Tuning a minibinder against a DUF1905 protein

The target, a DUF1905 domain-containing protein from Bacillota: MKYTFTEKLLRQGNRYFIKIPFNIWEECGQKGLVPVKVSVEDHKFECRLIPKGAGNYYIPVKKSVVNKIDSNHETGVCFEVINGLTRINHDSPYTKEDPIRKIDGIRHITYPKNGYCGQICIAMLTGLSVDEIVEIMQAGAWQCSFSKLIETLDYFGISHEGKIIYTKGKEVTLPDCCIVNVKSEQKNHFSLFYKGRYYDTVGIDTNKVIGYLRIII

The starting minibinder, 91 residues long: GEEEEDREFQRLISRLRNRIISLNREEFFSELKRIIDRFSSRGIQLTIKQDDQLLEAALVHVELQRDDDDDEDEAFKRTEAEVDDILNRYQ

Folding the sequences together gives this model.
């Protein structure tokens, strides 16, 4: 779906923006930062649409593009929403009622590269390969967070609790299926806990569990 | 209860969003931590929707404040990691 309009280029400090003259929540069904392919006049680029509240959005425009257009006139704009993960809204063929899979077991997955523990958790929950998950998440080594994990779970229709439980160093009883965050000296580590077992490539020190997100199976 | 706590959160996040342009990075994250601490000091953990609102505010802040030649994807990934660390530490 492509959206086309004309608007003025706006300057705010040293940055340039174009206001979108319609409500993105209503017209595109998207919330949060929305990834798009944009054409400003004949100049193409990718960016995220920036929410200013109540469905009002702006397109950030680089100076290199601004220098190539006539800023004294209204500027022709076309954008297309990129299918993929956003924090709040994205097109997905999956729903909570029709998820990518029903989780009735976990097949342990290993991966030769370091820093992909979060993506490995998603791969085990979805049945997809780690490489497929990396492509969908657009997240490489050490770039996975609970927020990225949740966005990906939502995309695949995998139900989860509405709160992350942070332990603050206290001992907790883990639910039957959850993604666990474990503190380490260098970087935090994600592991999948399923029916009493950790599915992990390293040993888990349960005294270092700092949080978990329950997966509803 | 939860509805009253959410109304309080929504008021605080709205105030942060309204100041997003005027705050530098240090000031912004100080205010973000203050919001989290207001609830965590009372034993109240935020919902995922509330966590998302804090993250969104941080991503909007970084996009409005970063230099034009700064890499957007790297700035966002760094900011997501920082917000996640704050949520883990202050909740």
């Amino acid at each position: 779906m492509k959206y086309t309009f004309t608007e003025k280029l706006l300057r705010q400090g040293n940055r340039y923006f174009i206001k979108i003259p319609f409500n993105i929540w209503e017209e595109c069904g998207q919330k949060g930062l929305v990834p798009v392919k944009v054409s400003v006049e004949d100049h193409k680029f990718e960016c995220r649409l920036i929410p200013k509240g109540a469905g009002n959005y702006y397109i950030p425009v680089k100076k290199s593009v601004v220098n190539k257009i006539d800023s004294n006139h209204e500027t022709g704009v076309c954008f297309e929403v990129i299918n993929g993960l956003t924090r709040i809204n994205h097109d997905s063929p999956y729903t909570k009622e029709d998820p990518i899979r029903k989780i009735d077991g976990i097949r342990h997955i290993t991966y030769p590269k370091n820093g992909y523990c979060g993506q490995i958790c998603i791969a085990m929950l979805t049945g997809l390969s780690v490489d497929e998950i990396v492509e969908i998440m657009q997240a490489g080594a050490w770039q996975c967070s609970f927020s990225k994990l949740i966005e990906t779970l939502d995309y695949f229709g995998i139900s989860h609790e509405g709160k992350i439980i942070y332990t603050k160093g206290k001992e907790v009883t883990l639910p039957d299926c959850c993604i666990v965050n474990v503190k380490s000296e260098q970087k935090n580590h994600f592991s999948l806990f399923y029916k009493g077992r950790y599915y992990d490539t390293v040993g888990i020190d349960t005294n270092k569990v700092i949080g978990y997100l329950r997966i509803i199976i | 209860g939860e509805e009253e706590e959410d109304r309080e959160f929504q008021r605080l996040i709205s105030r942060l969003r309204n100041r997003i342009i005027s705050l530098n990075r240090e000031e912004f994250f100080s205010e973000l931590k203050r919001i989290i601490d207001r609830f965590s000091s009372r034993g109240i953990q935020l919902t995922i929707k509330q966590d998302d609102q804090l993250l969104e505010a941080a991503l909007v802040h970084v996009e409005l404040q970063r230099d034009d030649d700064d890499d957007e994807d790297e700035a966002f990934k760094r900011t997501e990691a920082e917000v996640d660390d704050i949520l883990n530490r202050y909740q």

The binder meets the target mainly through its third and fourth helices. The site runs from the target's Leu33, Arg48, Ile50 and Pro51, past Arg87 and Ser145, to the stretch from Gly162 to Lys168. All structures here are modeled, so every effect on binding is a prediction, not a measurement. Each round mutates the best design so far and is compared with it.

1. What does D51F+D52L+D84E do? Prediction: binding is stronger, and all three mutations carry forward. In binder helix 3, Asp51 only grazes the target, whereas Phe51 rests against its Ser147 and Ile164. Leu52 stays against target Arg87 but gives up the aspartate's salt bridge. In helix 4, Asp84 leans on target Ser145, while the longer Glu84 hydrogen-bonds to the backbone of target Phe146. This round cannot divide the credit.

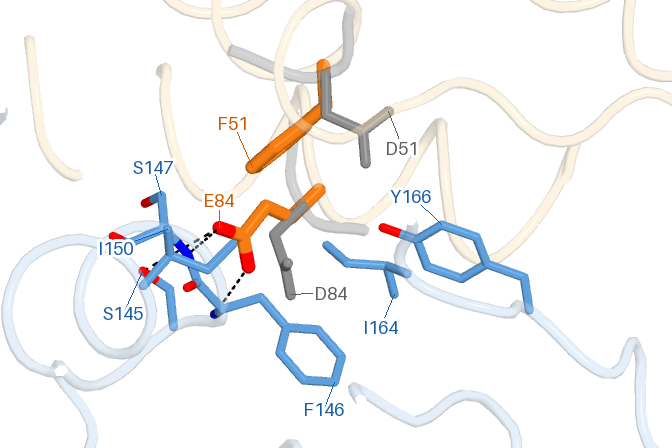
D51F and D84E near target Ser145, Phe146, Ser147 and Ile164, with old side chains gray, new ones orange and target residues blue. Dashes in these pictures mark polar contacts in a single prediction; the text counts only contacts that most of the models share.

2. How does N88E fare, late in helix 4? Prediction: it outperforms in silico and is kept. Binder Asn88 touches target Tyr166, and Glu88 reaches Ile210 as well. The extra length may help, although binder Glu2 loses its salt bridge to target Lys163.

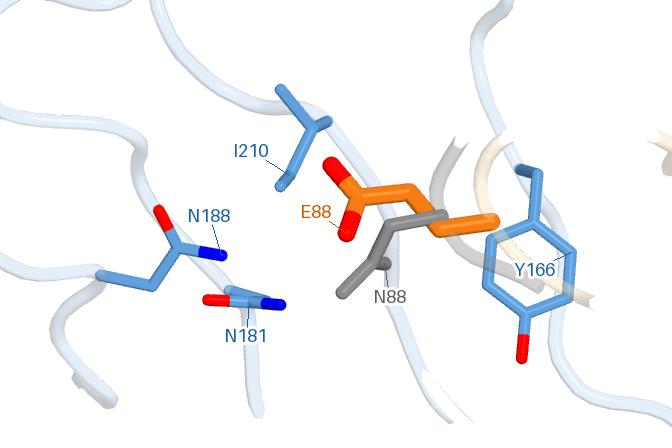
N88E beside target Tyr166 and Ile210.

3. What about Q45G, in the loop before helix 3? Prediction: binding is weaker, so glutamine stays. Binder Gln45 hydrogen-bonds through its backbone to target Lys163, which Gly45 hardly meets. Binder Ile44 takes over that bond, but Phe51 leaves target Ser147 and Ile164. Glycine's flexibility may unsettle the region.

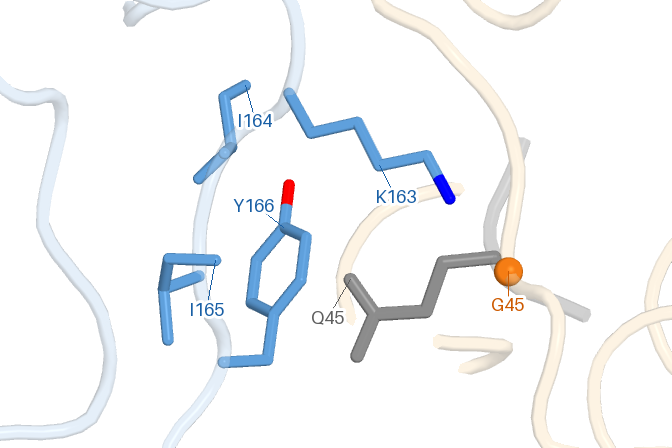
Q45G beside target Lys163 and Ile164.

4. What happens with E84D? Prediction: the variant underperforms in silico and is dropped. In the best design so far, binder Glu84 hydrogen-bonds to target Ser145 and Ser147 and to the backbone of Phe146 and Ser147. Asp84 scarcely contacts them. The charge is unchanged, so being one carbon shorter is the likely problem.

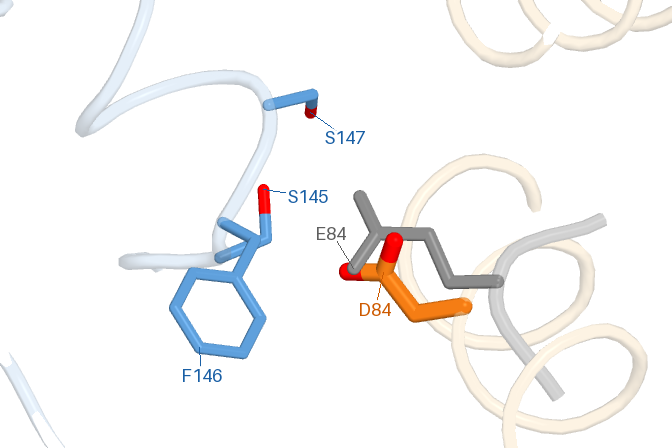
E84D facing target Ser145, Phe146 and Ser147.

5. Does K77R, in helix 4, change anything? Prediction: binding is stronger, and the mutation is adopted. Binder Lys77 just brushes target Trp142 and Gln143, while Arg77 settles against Gln143, perhaps helped by its broad, flat tip. Binder Glu72 also gains a salt bridge to target Arg48.

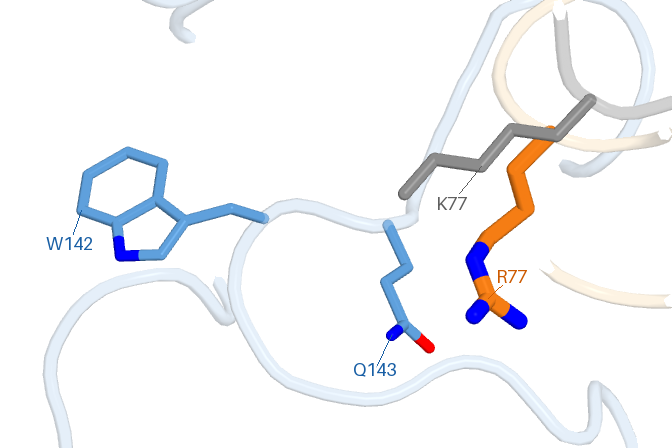
K77R near target Trp142 and Gln143.

6. What comes of E56A+D73F? Prediction: binding is much weaker, and neither is kept. Beforehand, binder Glu56 in helix 3 lies against target Pro51, and Asp73 in helix 4 forms a salt bridge with target Arg48. The variant cannot be placed reliably on the target, so its contacts are unknown. Losing the salt bridge is a plausible cause, but either mutation could be responsible.

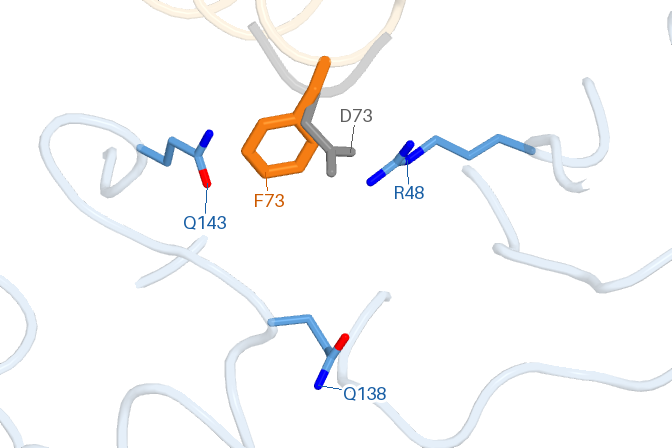
D73F with target Arg48 and Gln143.

7. How about V60I+L87Y? Prediction: the pair outperforms in silico and joins the best design so far. In helix 3, binder Val60 touches target Ile50 and Pro51, and the extra carbon of Ile60 reaches Leu33 too, plausibly filling this greasy patch better. In helix 4, binder Tyr87 lies against target Tyr166, as the leucine did. Elsewhere, binder Ile21 gains target Arg15 and Phe17, while Phe51 loses target Ile164 and Glu88 loses target Ile210. Either mutation may drive the gain.

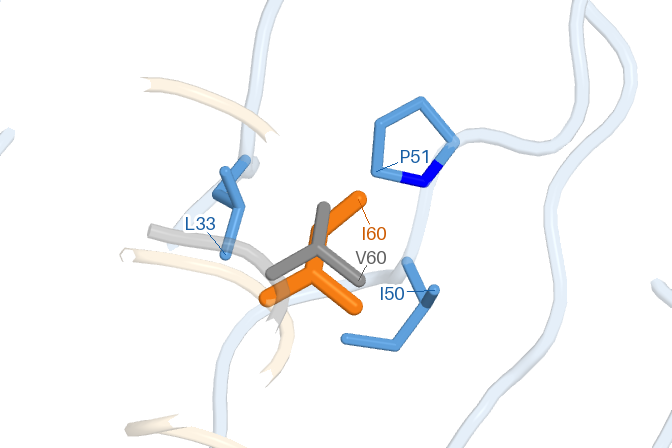
V60I among target Leu33, Ile50 and Pro51.

8. What is the effect of I48F+E80R? Prediction: binding is far weaker, and both are discarded. Binder Ile48, in helix 3, nestles among target Ile150, His160 and Gly162 to Ile164, with a backbone hydrogen bond to Gly162. Phe48 keeps part of that packing and adds Ser147, but loses the bond. In helix 4, binder Glu80 forms salt bridges with target Arg87 and Lys148. Arg80 hydrogen-bonds to Ser147 but brings positive charge close to Arg87. Bulk, repulsion or both may be at fault.

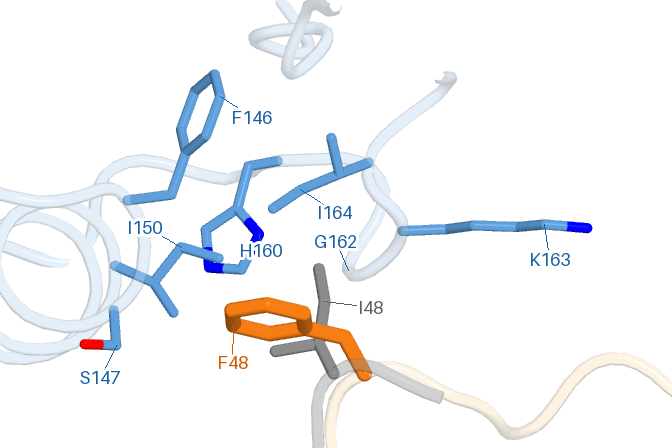
I48F among target Ile150, His160, Gly162 and Ile164.

9. What does E84Y do? Prediction: it underperforms by a wide margin in silico, so glutamate remains. Binder Tyr84 leans on target Phe146 but lacks Glu84's hydrogen bonds to Ser145 and Ser147, and binder Glu80 loses its salt bridge to target Lys148. Ring packing appears a poor substitute for those polar contacts.

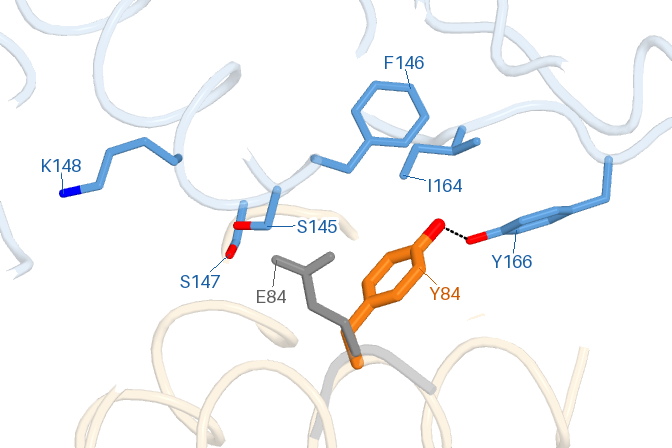
E84Y beside target Ser145, Phe146 and Ser147.

10. And E80K+E84K? Prediction: binding is much weaker, and the pair is set aside. The binder shifts to a different pose, leaving the glutamates' partners behind. Its Lys80 now meets target His90, Asp91 and Pro93, while Lys84 touches Pro93 and Tyr94 and pairs with Asp98. Reversing both charges probably makes the original surface, with target Arg87 and Lys148, inhospitable.

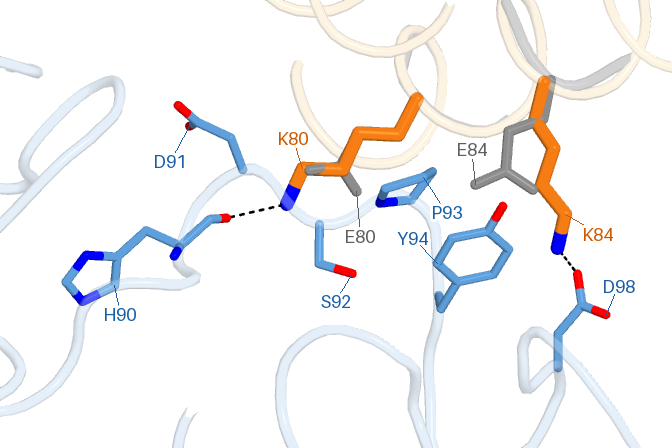
E80K and E84K near target His90, Asp91, Pro93, Tyr94 and Asp98, with the old binder laid onto the new pose.

11. How does Q45W+E80K turn out? Prediction: the variant falls far behind in silico and goes no further. Binder Gln45 hydrogen-bonds to target Lys163 and Ile164, whereas Trp45 finds no lasting contact. Binder Lys80 trades the glutamate's salt bridges for a like charge beside target Lys148. Both changes look costly, but their shares cannot be separated.

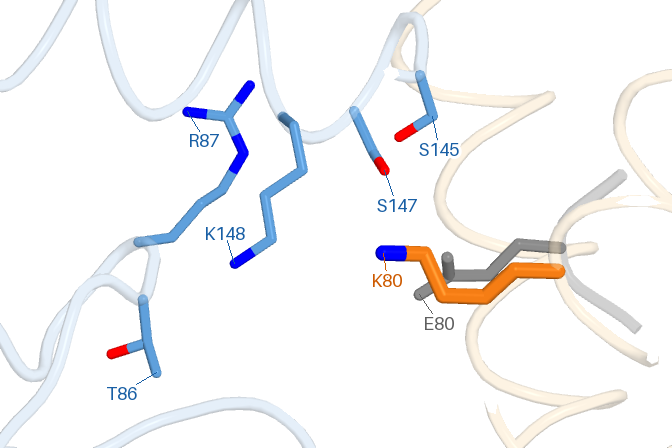
E80K near target Arg87 and Lys148.

12. What follows from E63W+R77K+Q91F? Prediction: binding is far weaker, and none is retained. Binder Glu63, in helix 3, holds target Arg48 by a salt bridge and a hydrogen bond to its backbone. Trp63 instead lies on target Cys47 and Ile50, and binder Asp73 also loses its bridge to Arg48. Binder Lys77 largely lets go of target Gln143, while Phe91, at the binder's end, keeps glutamine's contacts with target Tyr166 and Lys168. Releasing Arg48 is a likely cause, though not an isolated one.

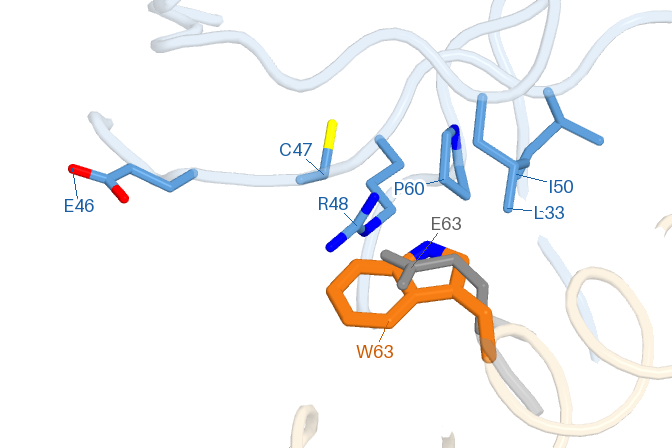
E63W beside target Cys47, Arg48 and Ile50.

13. What does R77K do alone? Prediction: binding is about the same, and arginine stays. Binder Arg77 touches target Gln143, whereas Lys77 touches Thr86. Arginine's advantage in round 5 therefore seems to depend on context, and this mutation alone is unlikely to explain round 12.

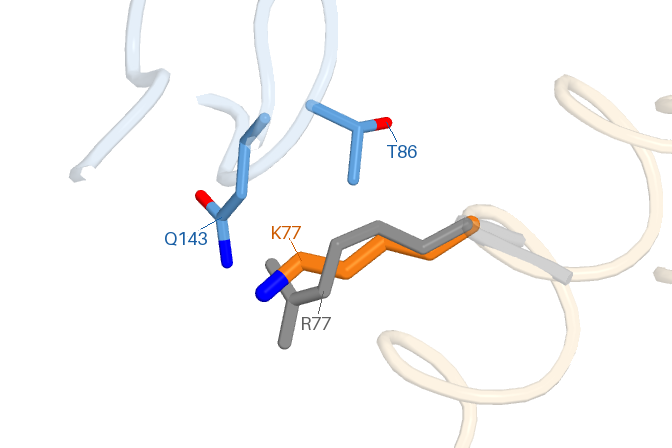
R77K with target Thr86 and Gln143.

14. How does I60E fare? Prediction: it underperforms heavily in silico and is rejected. Binder Glu60 still touches target Leu33 and Pro51 but loses isoleucine's contact with Ile50. Binder Arg17 also loses its hydrogen bond to target Pro51. Pressing a carboxylate into a nonpolar patch probably costs it favorable contact with water.

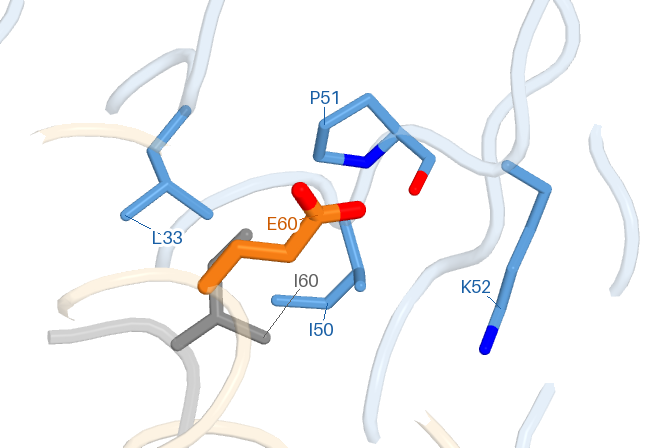
I60E among target Leu33, Ile50 and Pro51.

15. What about E56K+E80D? Prediction: binding is much weaker, so both glutamates stay. Going in, binder Glu56 only skims target Gly32, Leu33 and Pro51, while Glu80 bridges Arg87 and Lys148. No dependable pose emerges for the variant. Aspartate may be too short for those bridges, but round 6 also changed position 56 and lost its pose, so the cause remains open.

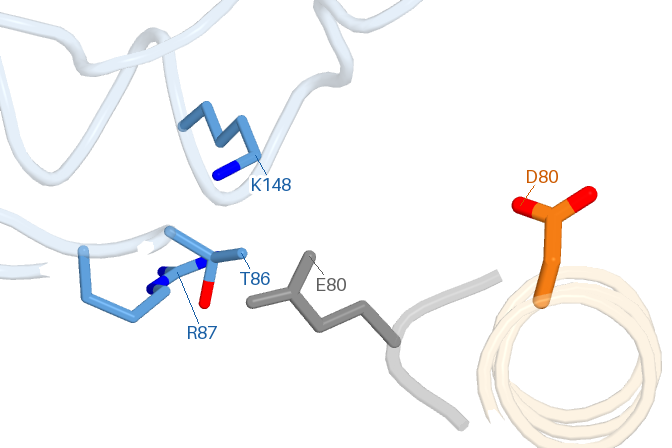
E80D near target Arg87 and Lys148, with the variant laid onto the earlier design's pose.

16. What happens with E84I? Prediction: binding is far weaker, and Glu84 is retained. Binder Ile84 has no side-chain group for hydrogen bonding and hardly reaches target Ser145 and Ser147, the glutamate's partners. As with tyrosine, binder Glu80 also loses its bridge to target Lys148.

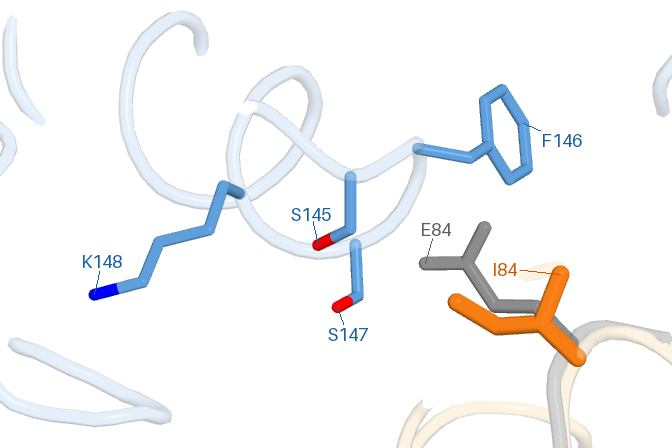
E84I facing target Ser145, Ser147 and Lys148.

The best design overall comes from round 7. It carries D51F+D52L+V60I+K77R+D84E+L87Y+N88E and far outperforms the start in silico, with a confidently modeled interface.

Its sequence: GEEEEDREFQRLISRLRNRIISLNREEFFSELKRIIDRFSSRGIQLTIKQFLQLLEAALIHVELQRDDDDDEDEAFRRTEAEVEDIYERYQ

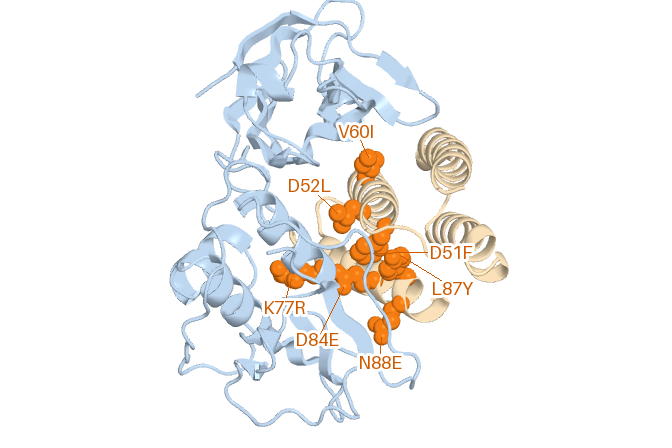
The final complex, with the target pale blue, the binder pale orange and side chains that differ from the start as orange spheres.

What does this target want? The predictions most clearly favor glutamate at binder position 84, long enough to hydrogen-bond with target Ser145 and Ser147, and a branched nonpolar residue such as isoleucine at 60, against target Leu33, Ile50 and Pro51. They also favor Gln45 over glycine beside target Lys163, and Glu88 over asparagine beside target Tyr166. Binder position 77 accepts arginine or lysine in the final design.

On evidence from combined mutations only, the predictions favor binder Glu80 facing target Arg87 and Lys148, binder Glu63 and Asp73 around target Arg48, and binder Ile48 against target Ile150 and Gly162, along with the binder's Glu56, Phe51 and Tyr87. They argue against shorter, aromatic or nonpolar replacements at 84, acidic charge at 60 and, more tentatively, positive charge at 80 or 84 and large rings at 45, 48, 63 or 73.